This site asked a binder to cover greasy methionine and aromatic side chains while also satisfying the charged and polar groups scattered among them. Burying the first kind generally pays, but burying the second without a partner costs energy. The target was a serine/threonine protein kinase from Bacillales, or possibly one domain of it, and the binder was a 71-residue minibinder.

Target sequence: MSQYKTCPGCGLRLPDRHLDAAERYRASGECRELYHELSAWLMMNQDLGFRAQHAVDAYGAQHSGGVTKNITTAFALIGLYLALEKGFSGRRVQQIHMELARMSIEWPSLEPPAANYAITVADVVRAEEGPAREEMLMEWARCAWDAWRERHDWVRSVCAAHLRLD

Starting binder: MFLFLSFDDPNSRVLERLIDFALSEFLYDVADDDDPDDIEKKPEKRARRFLEIFKKTGHDPKAAILEFLRR

Backbone model:
Amino acid sequence: MSQYKTCPGCGLRLPDRHLDAAERYRASGECRELYHELSAWLMMNQDLGFRAQHAVDAYGAQHSGGVTKNITTAFALIGLYLALEKGFSGRRVQQIHMELARMSIEWPSLEPPAANYAITVADVVRAEEGPAREEMLMEWARCAWDAWRERHDWVRSVCAAHLRLD
Amino acid sequence: MFLFLSFDDPNSRVLERLIDFALSEFLYDVADDDDPDDIEKKPEKRARRFLEIFKKTGHDPKAAILEFLRR
């Protein structure tokens, strides 16, 4: 008899196929499998502007806590901020992540929000391939970012302290 | 770009995009345990690993990507 499993990070419910939990994210194996399908699609298609970076950051922001490393959560939030508030391409976000990584900053533990996410990776994968899926990806990123509203000022301050964005 | 793949080759484009995507994931891994000098070398190591997988799949780009991502 088929049962459902709830992803511990994003709350996504999927049929339980008894996949092991993700090793690097607080996520069910079934949820991570959808994330990898999205990742493969982005890699197999022309991803101008490197929207794959926004997918990495949205996924990281929704799967914080537990086994997920502090830097993963911080970089996800910084990446979402740069994309959504500063309008940066995924390529520029990636370059900024590389710069921050070289600074040896000790990233704090950030409490995951108690959020019911309206959009998860499943919604992106279920969207029709092409522009519609790309638009859903950006809506997903906004959903993830909005859930972390209580940390927005912290993210802006961290970026101002360590980066020159102008 | 690697010498054995041309820019117009679909497999070359897949390799380039896989390296770019893996570089984003490298930032999540590298900053915790890796030597800072290794951050510059990881794209080459991941490219070599991808090419091994790609060969084992009989040059199937999607199968290689999914297998590469399983780690």

All structures and binding effects here were computed, not measured. Each candidate was built on, and compared with, the best design up to that point, which I call the reference.

## Candidate 1: positions 21, 25 and 62

With Phe21 to Met, Glu25 to Leu and Lys62 to Ile, predicted affinity was badly compromised. The binder's Phe21, on the first helix, had rested against target Ser39, Met43, Ala52 and Val56. Its Glu25 had grazed target Tyr35, and its Lys62, on the third helix, had formed a salt bridge with target Glu37. No reliable pose emerged, so losing the ring or the charge pair was only a plausible cause.

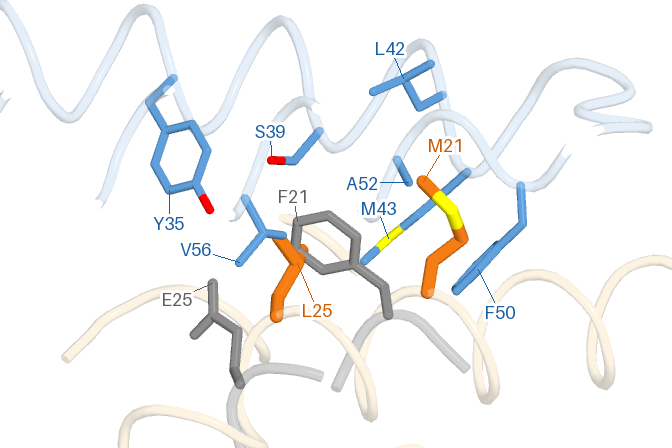
Phe21 to Met and Glu25 to Leu near target Tyr35, Met43 and Val56, with old side chains gray, new ones orange and target residues blue. In every panel, a dashed line is a polar contact in that particular model; a bond that most other predictions lack is treated as absent in the text.

## Candidate 2: positions 20, 28 and 69

The form carrying Asp20 to Ala, Tyr28 to Lys and Leu69 to Thr was predicted to grip far less tightly. Binder Asp20 had paired with target Arg91, which alanine cannot do. Binder Tyr28 had covered target Val56, Thr72 and Phe75 and hydrogen-bonded to Asp57, while binder Leu69 had leaned on target His36. The new binding mode was uncertain.

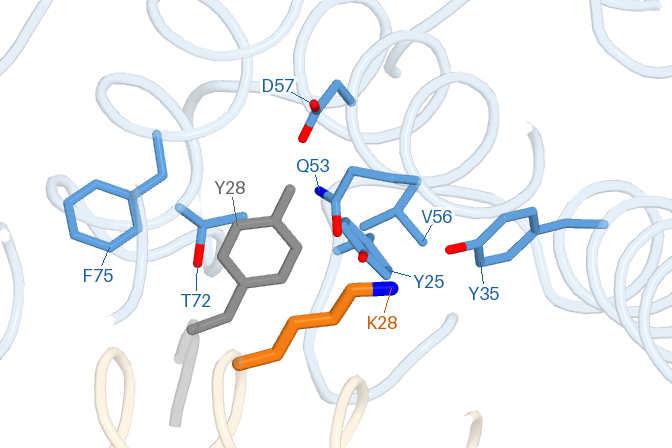
Tyr28 to Lys, overlaid on the earlier pose, near target Val56, Asp57, Thr72 and Phe75.

## Candidate 3: positions 13, 17 and 23

Next came Arg13 to Met, Arg17 to Asp and Leu23 to Val, and modelled binding worsened. Binder Arg17 had hydrogen-bonded to the backbone of target Met43 and Asn45; aspartate paired with target Arg91 instead. Binder Leu23 had packed against target Gln94 and Met98, but the shorter valine only skimmed Gln94. Position 13 lost a faint contact. The new salt bridge apparently could not cover these losses.

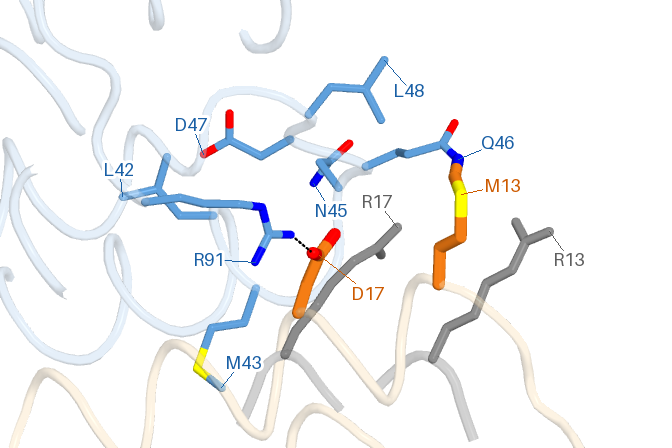
Arg17 to Asp and Arg13 to Met near target Met43, Asn45, Gln46 and Arg91.

## Candidate 4: positions 13, 17 and 21

The variant with Arg13 to Tyr, Arg17 to Trp and Phe21 to Met lost predicted affinity and could not be placed confidently. Tryptophan lacks arginine's flexible reach toward the target backbone, and methionine lacks the flat face that binder Phe21 had offered target Met43. Either could have mattered.

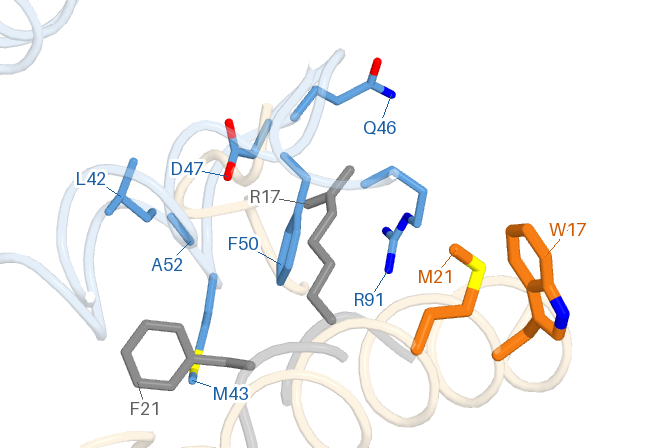
Arg17 to Trp and Phe21 to Met, overlaid on the earlier pose, near target Met43, Gln46 and Phe50.

## Candidate 5: positions 40, 61 and 65

For Glu40 to Trp, Pro61 to Gln and Ile65 to Tyr, the prediction was a steep decline, with no dependable pose. Binder Glu40, on the second helix, had paired with target Arg102. Binder Pro61 had brushed target Met44, and binder Ile65 had nestled among target Ala40, Met43 and Met44. Tyrosine may have been too large for that spot.

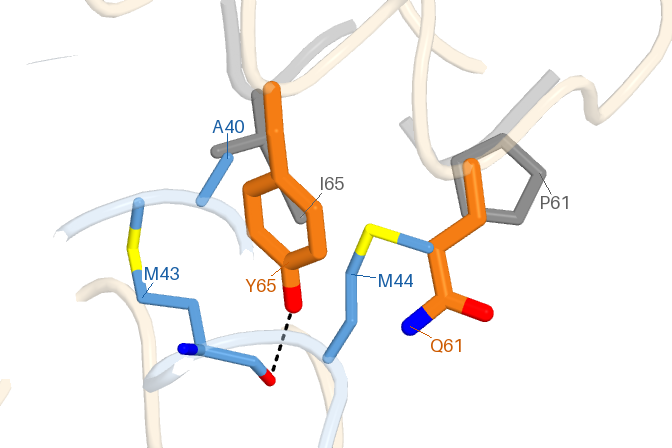
Ile65 to Tyr and Pro61 to Gln beside target Ala40, Met43 and Met44.

## Candidate 6: positions 17, 21 and 66

Arg17 to Met, Phe21 to Asn and Leu66 to Phe were tried together, and binding dropped sharply in the model. The binder gave up arginine's hydrogen-bond donors, put a polar amide where a ring had packed, and enlarged the side chain facing target His36. Without a trustworthy pose, the effects could not be separated.

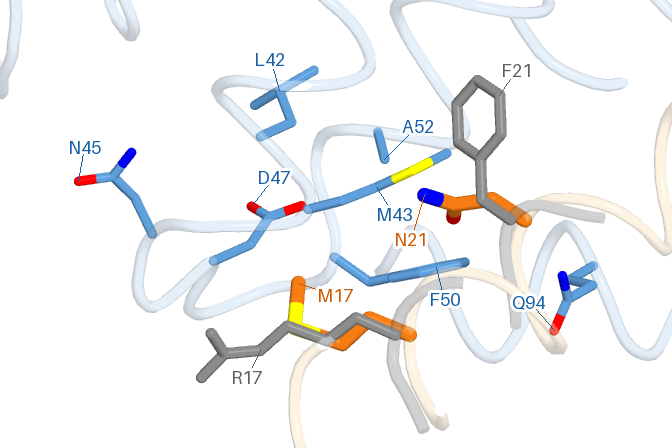
Arg17 to Met and Phe21 to Asn near target Met43, Asn45 and Ala52.

## Candidate 7: position 65

Ile65 to Leu alone severely compromised predicted affinity, and no convincing pose remained. Leucine is about as large and greasy as isoleucine but branches one carbon farther out. Together with the tyrosine candidate, this suggested that the patch formed by target Ala40, Met43 and Met44 was selective for shape.

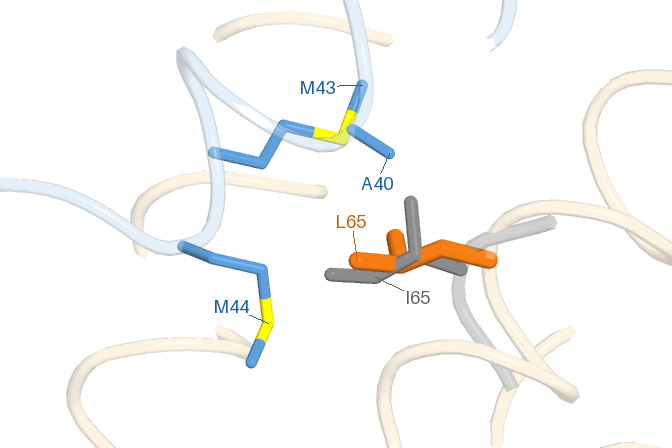
Ile65 to Leu beside target Ala40, Met43 and Met44.

## Candidate 8: positions 18, 29 and 62

The form with Leu18 to Lys, Asp29 to Val and Lys62 to Thr had a much weaker predicted grip and an unresolved pose. It put a charge where binder Leu18 had touched target Met43. It also removed the salt bridges from binder Asp29 to target Arg24 and from binder Lys62 to target Glu37.

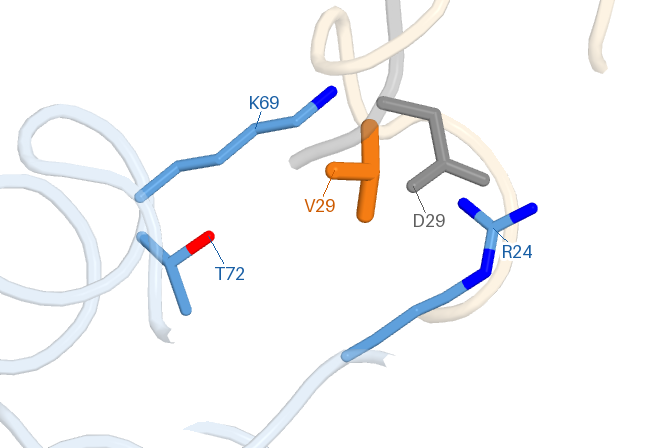
Asp29 to Val, overlaid on the earlier pose, near target Arg24, Lys69 and Thr72.

## Candidate 9: positions 23, 66 and 69

As for Leu23 to Val, Leu66 to Asn and Leu69 to Tyr, computed binding worsened. Binder Leu66 and Leu69 had both packed against target His36, and a small amide and a bulky phenol may have fitted it poorly. Valine again shortened the reach toward target Met98. The pose was too uncertain to check either idea.

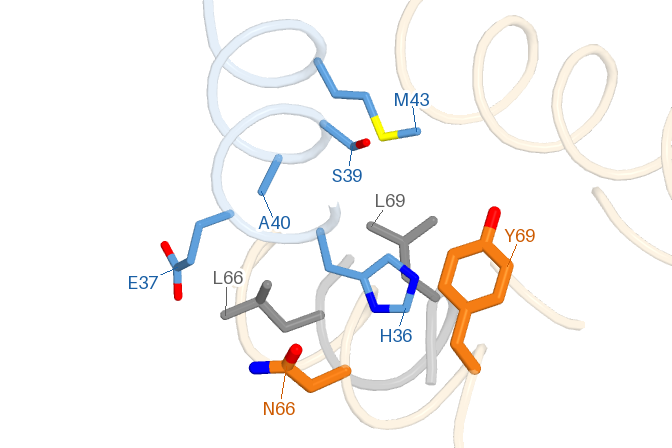
Leu69 to Tyr and Leu66 to Asn, overlaid on the earlier pose, near target His36, Glu37 and Ala40.

## Candidate 10: positions 10, 13 and 28

The variant with Pro10 to Tyr, Arg13 to Gln and Tyr28 to Gln gained a great deal of predicted affinity and became the reference. Binder Pro10 had made no lasting contact, whereas tyrosine packed on target Met44 and hydrogen-bonded to its backbone. Binder Gln13 stayed clear of the target.

Binder Gln28 kept the hydrogen bond to target Asp57 and the packing on Thr72 and Phe75, and its backbone now hydrogen-bonded to Thr72. Binder Glu25 took over the contact with target Val56. The slimmer residue at 28 may have let the helix settle closer, though no substitution was tested alone.

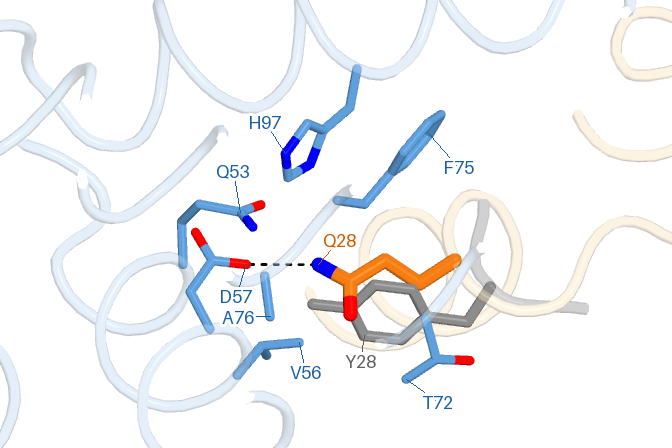
Tyr28 to Gln among target Val56, Asp57, Thr72 and Phe75.

## Candidate 11: position 17

For Arg17 to Ala, the prediction was a large decline from the new reference. Alanine still touched target Met43 but could not bond to the backbone of Met43 and Asn45. Farther along, binder Gln28 lost its bond to target Asp57, hinting that in this design the arginine helped seat the whole helix.

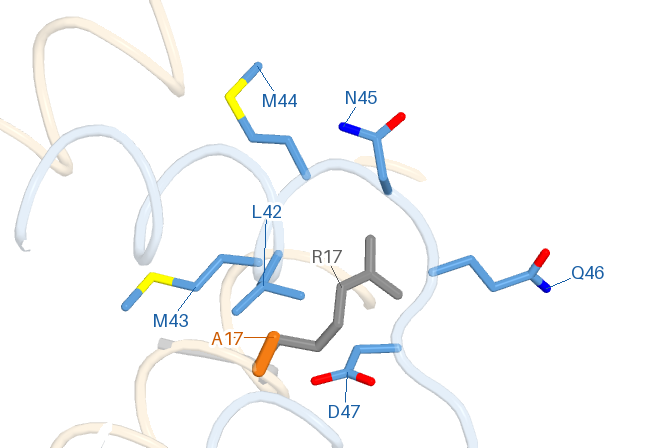
Arg17 to Ala near target Met43, Asn45 and Gln46.

## Candidate 12: position 24

Ser24 to Thr was tried, and modelled binding fell steeply. Threonine kept serine's hydrogen bonds to target Gln53 and Gln94 and added packing on Gln53 and Val56. However, binder Phe21 lost contact with target Tyr35, and binder Glu25 with target Val56. The extra methyl probably displaced its neighbours in a tight space.

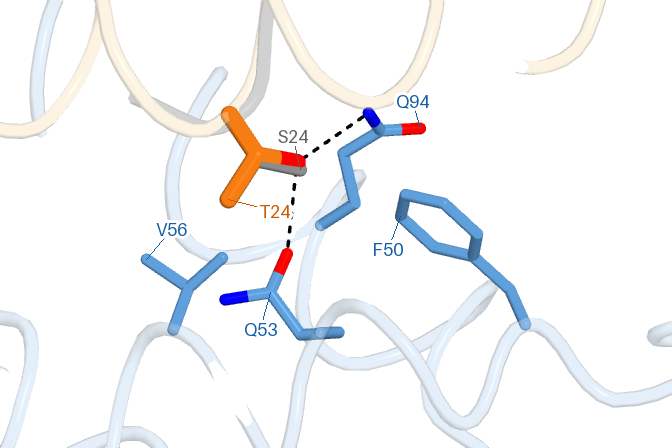
Ser24 to Thr among target Phe50, Gln53, Val56 and Gln94.

## Candidate 13: positions 21, 26 and 37

With Phe21 to Thr, Phe26 to Val and Asp37 to Gln, predicted affinity was heavily compromised and the pose was unreliable. Of these binder residues, only Phe21 had steadily touched the target, spanning Tyr35, Ser39, Met43 and Val56. Threonine was probably too small for that, although the other substitutions could have disturbed the fold.

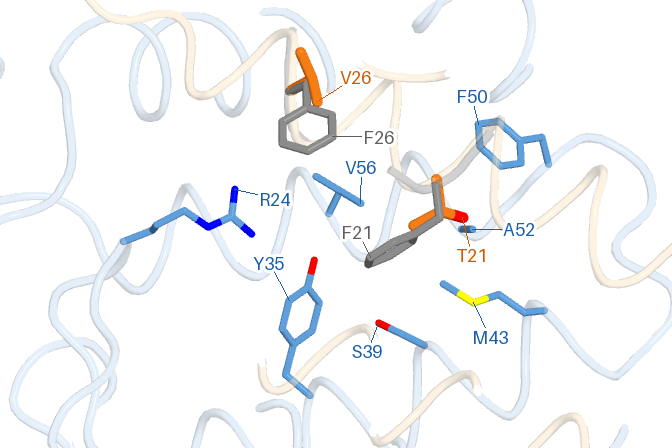
Phe21 to Thr and Phe26 to Val, with target Arg24, Tyr35, Met43 and Val56.

## Candidate 14: positions 28, 30 and 69

The form bearing Gln28 to Asp, Val30 to Leu and Leu69 to Met was expected to hold on far less tightly, and had no clear pose. Aspartate would put a negative charge where binder Gln28 had bonded to target Asp57, a likely repulsion. Binder Val30 had only grazed target Ile71, while binder Leu69 had packed on target His36 and Met43.

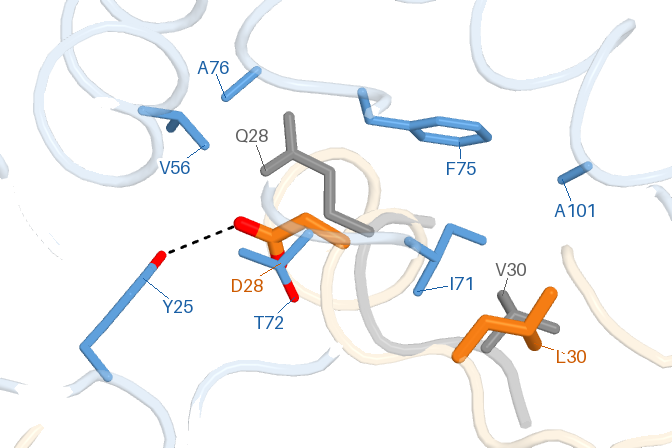
Gln28 to Asp and Val30 to Leu near target Ile71, Thr72 and Phe75.

## Candidate 15: position 25

In the case of Glu25 to Asp, predicted binding worsened. Aspartate kept the hydrogen bonds to target Tyr25 and Tyr35 and added a salt bridge to Arg24, but left Val56. Binder Gln28 also lost its bonds to target Asp57 and Thr72. The shorter acid may have pulled the helix out of position to reach its partners.

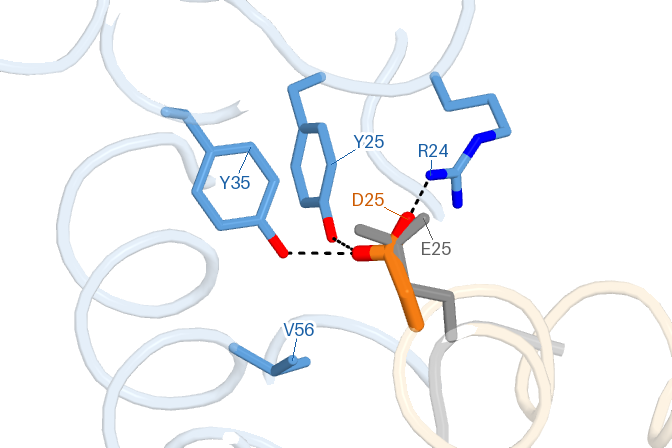
Glu25 to Asp among target Arg24, Tyr25, Tyr35 and Val56.

## Candidate 16: position 30

The Val30 to Met variant gained predicted affinity and became the reference. In the loop after the first helix, valine had brushed only target Ile71; the longer methionine also reached Lys69 and Ala101, all lightly. Binder Glu25 gained a salt bridge to target Arg24, but weaker candidates had shown that too, so the contacts did not fully explain the gain.

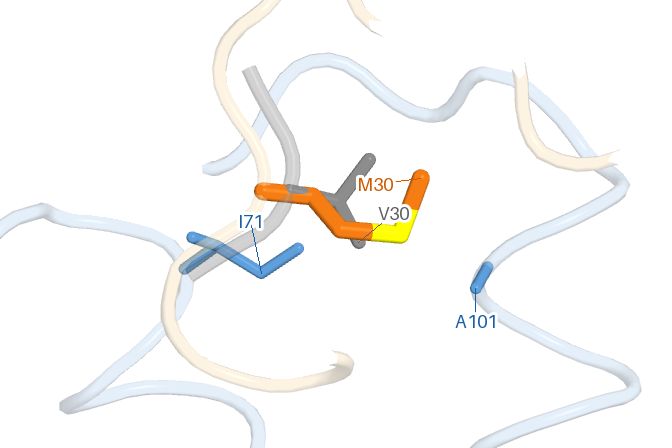
Val30 to Met near target Ile71 and Ala101.

## Candidate 17: position 31

For Ala31 to Gly, the prediction showed no real departure from the reference, which stayed in place. Either loop residue only skimmed target Lys69, so the methyl seemed to contribute little.

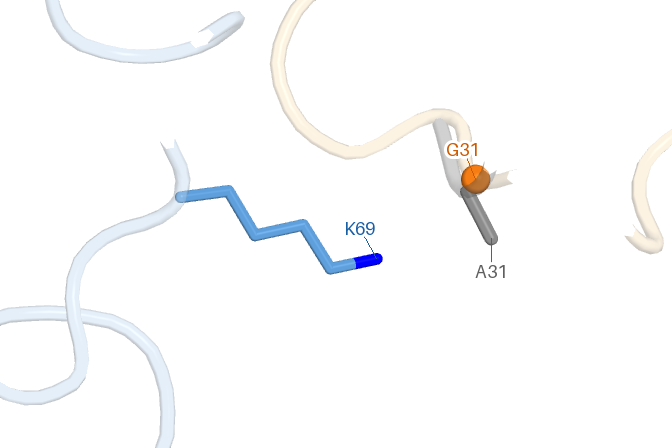
Ala31 to Gly beside target Lys69.

## Candidate 18: positions 17, 29 and 36

Arg17 to Ala, Asp29 to Asn and Pro36 to Val were tried, and modelled binding held about steady, leaving the reference unchanged. Position 17 again lost its bonds to the target backbone. Binder Asn29 traded salt bridges with target Arg24 and Lys69 for a hydrogen bond to Thr72, and binder Val36 packed on target Ala101 and Arg102, which proline had only grazed. These new contacts, or the presence of binder Met30, may have offset the otherwise costly loss of arginine.

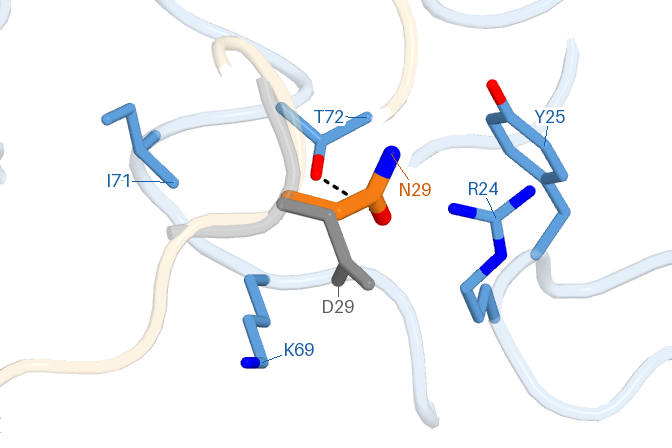
Asp29 to Asn near target Arg24, Lys69 and Thr72.

## What the predictions favored

The best design was candidate 16, which carried Pro10 to Tyr, Arg13 to Gln, Tyr28 to Gln and Val30 to Met. It had a confident pose and was predicted to bind far better than the start.

Final binder: MFLFLSFDDYNSQVLERLIDFALSEFLQDMADDDDPDDIEKKPEKRARRFLEIFKKTGHDPKAAILEFLRR

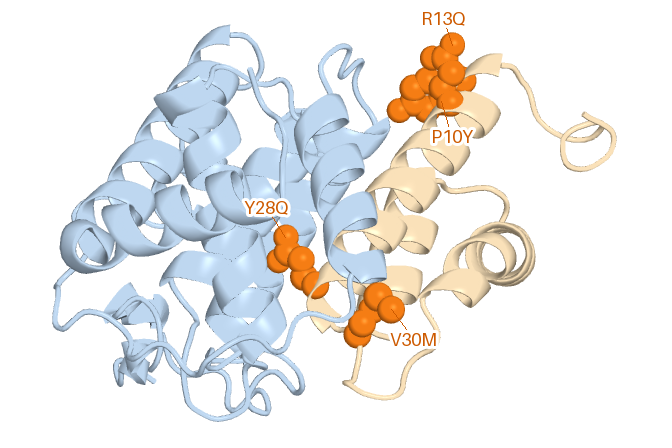
The final complex, with the target pale blue, the binder pale orange and side chains that differ from the start as orange spheres.

The predictions favored nonpolar cover for target Met43 and its surroundings, supplied by binder Leu18, Phe21 and Ile65, with binder Leu66 and Leu69 against target His36. Every candidate lacking Phe21 fared worse, though always with other substitutions present; only Ile65 in this group was tested alone.

Along the first helix, they favored polar side chains of the right size: a small serine at 24 between target Gln53 and Gln94, a full-length glutamate at 25 for target Tyr25 and Tyr35, and arginine at 17 for the target backbone, unless other changes compensated. Glutamine at 28, facing target Asp57, and tyrosine at 10, beside target Met44, were favored as part of a set, and methionine beat valine at 30. The binder's Asp20 and Lys62 supplied charge partners for target Arg91 and Glu37.

The things to avoid were extra bulk at 24, a shorter acid at 25, altered branching at 65 and, less certainly, a charge at 28. An added contact was not worth having, in these models, when it cost the neighbouring residues theirs.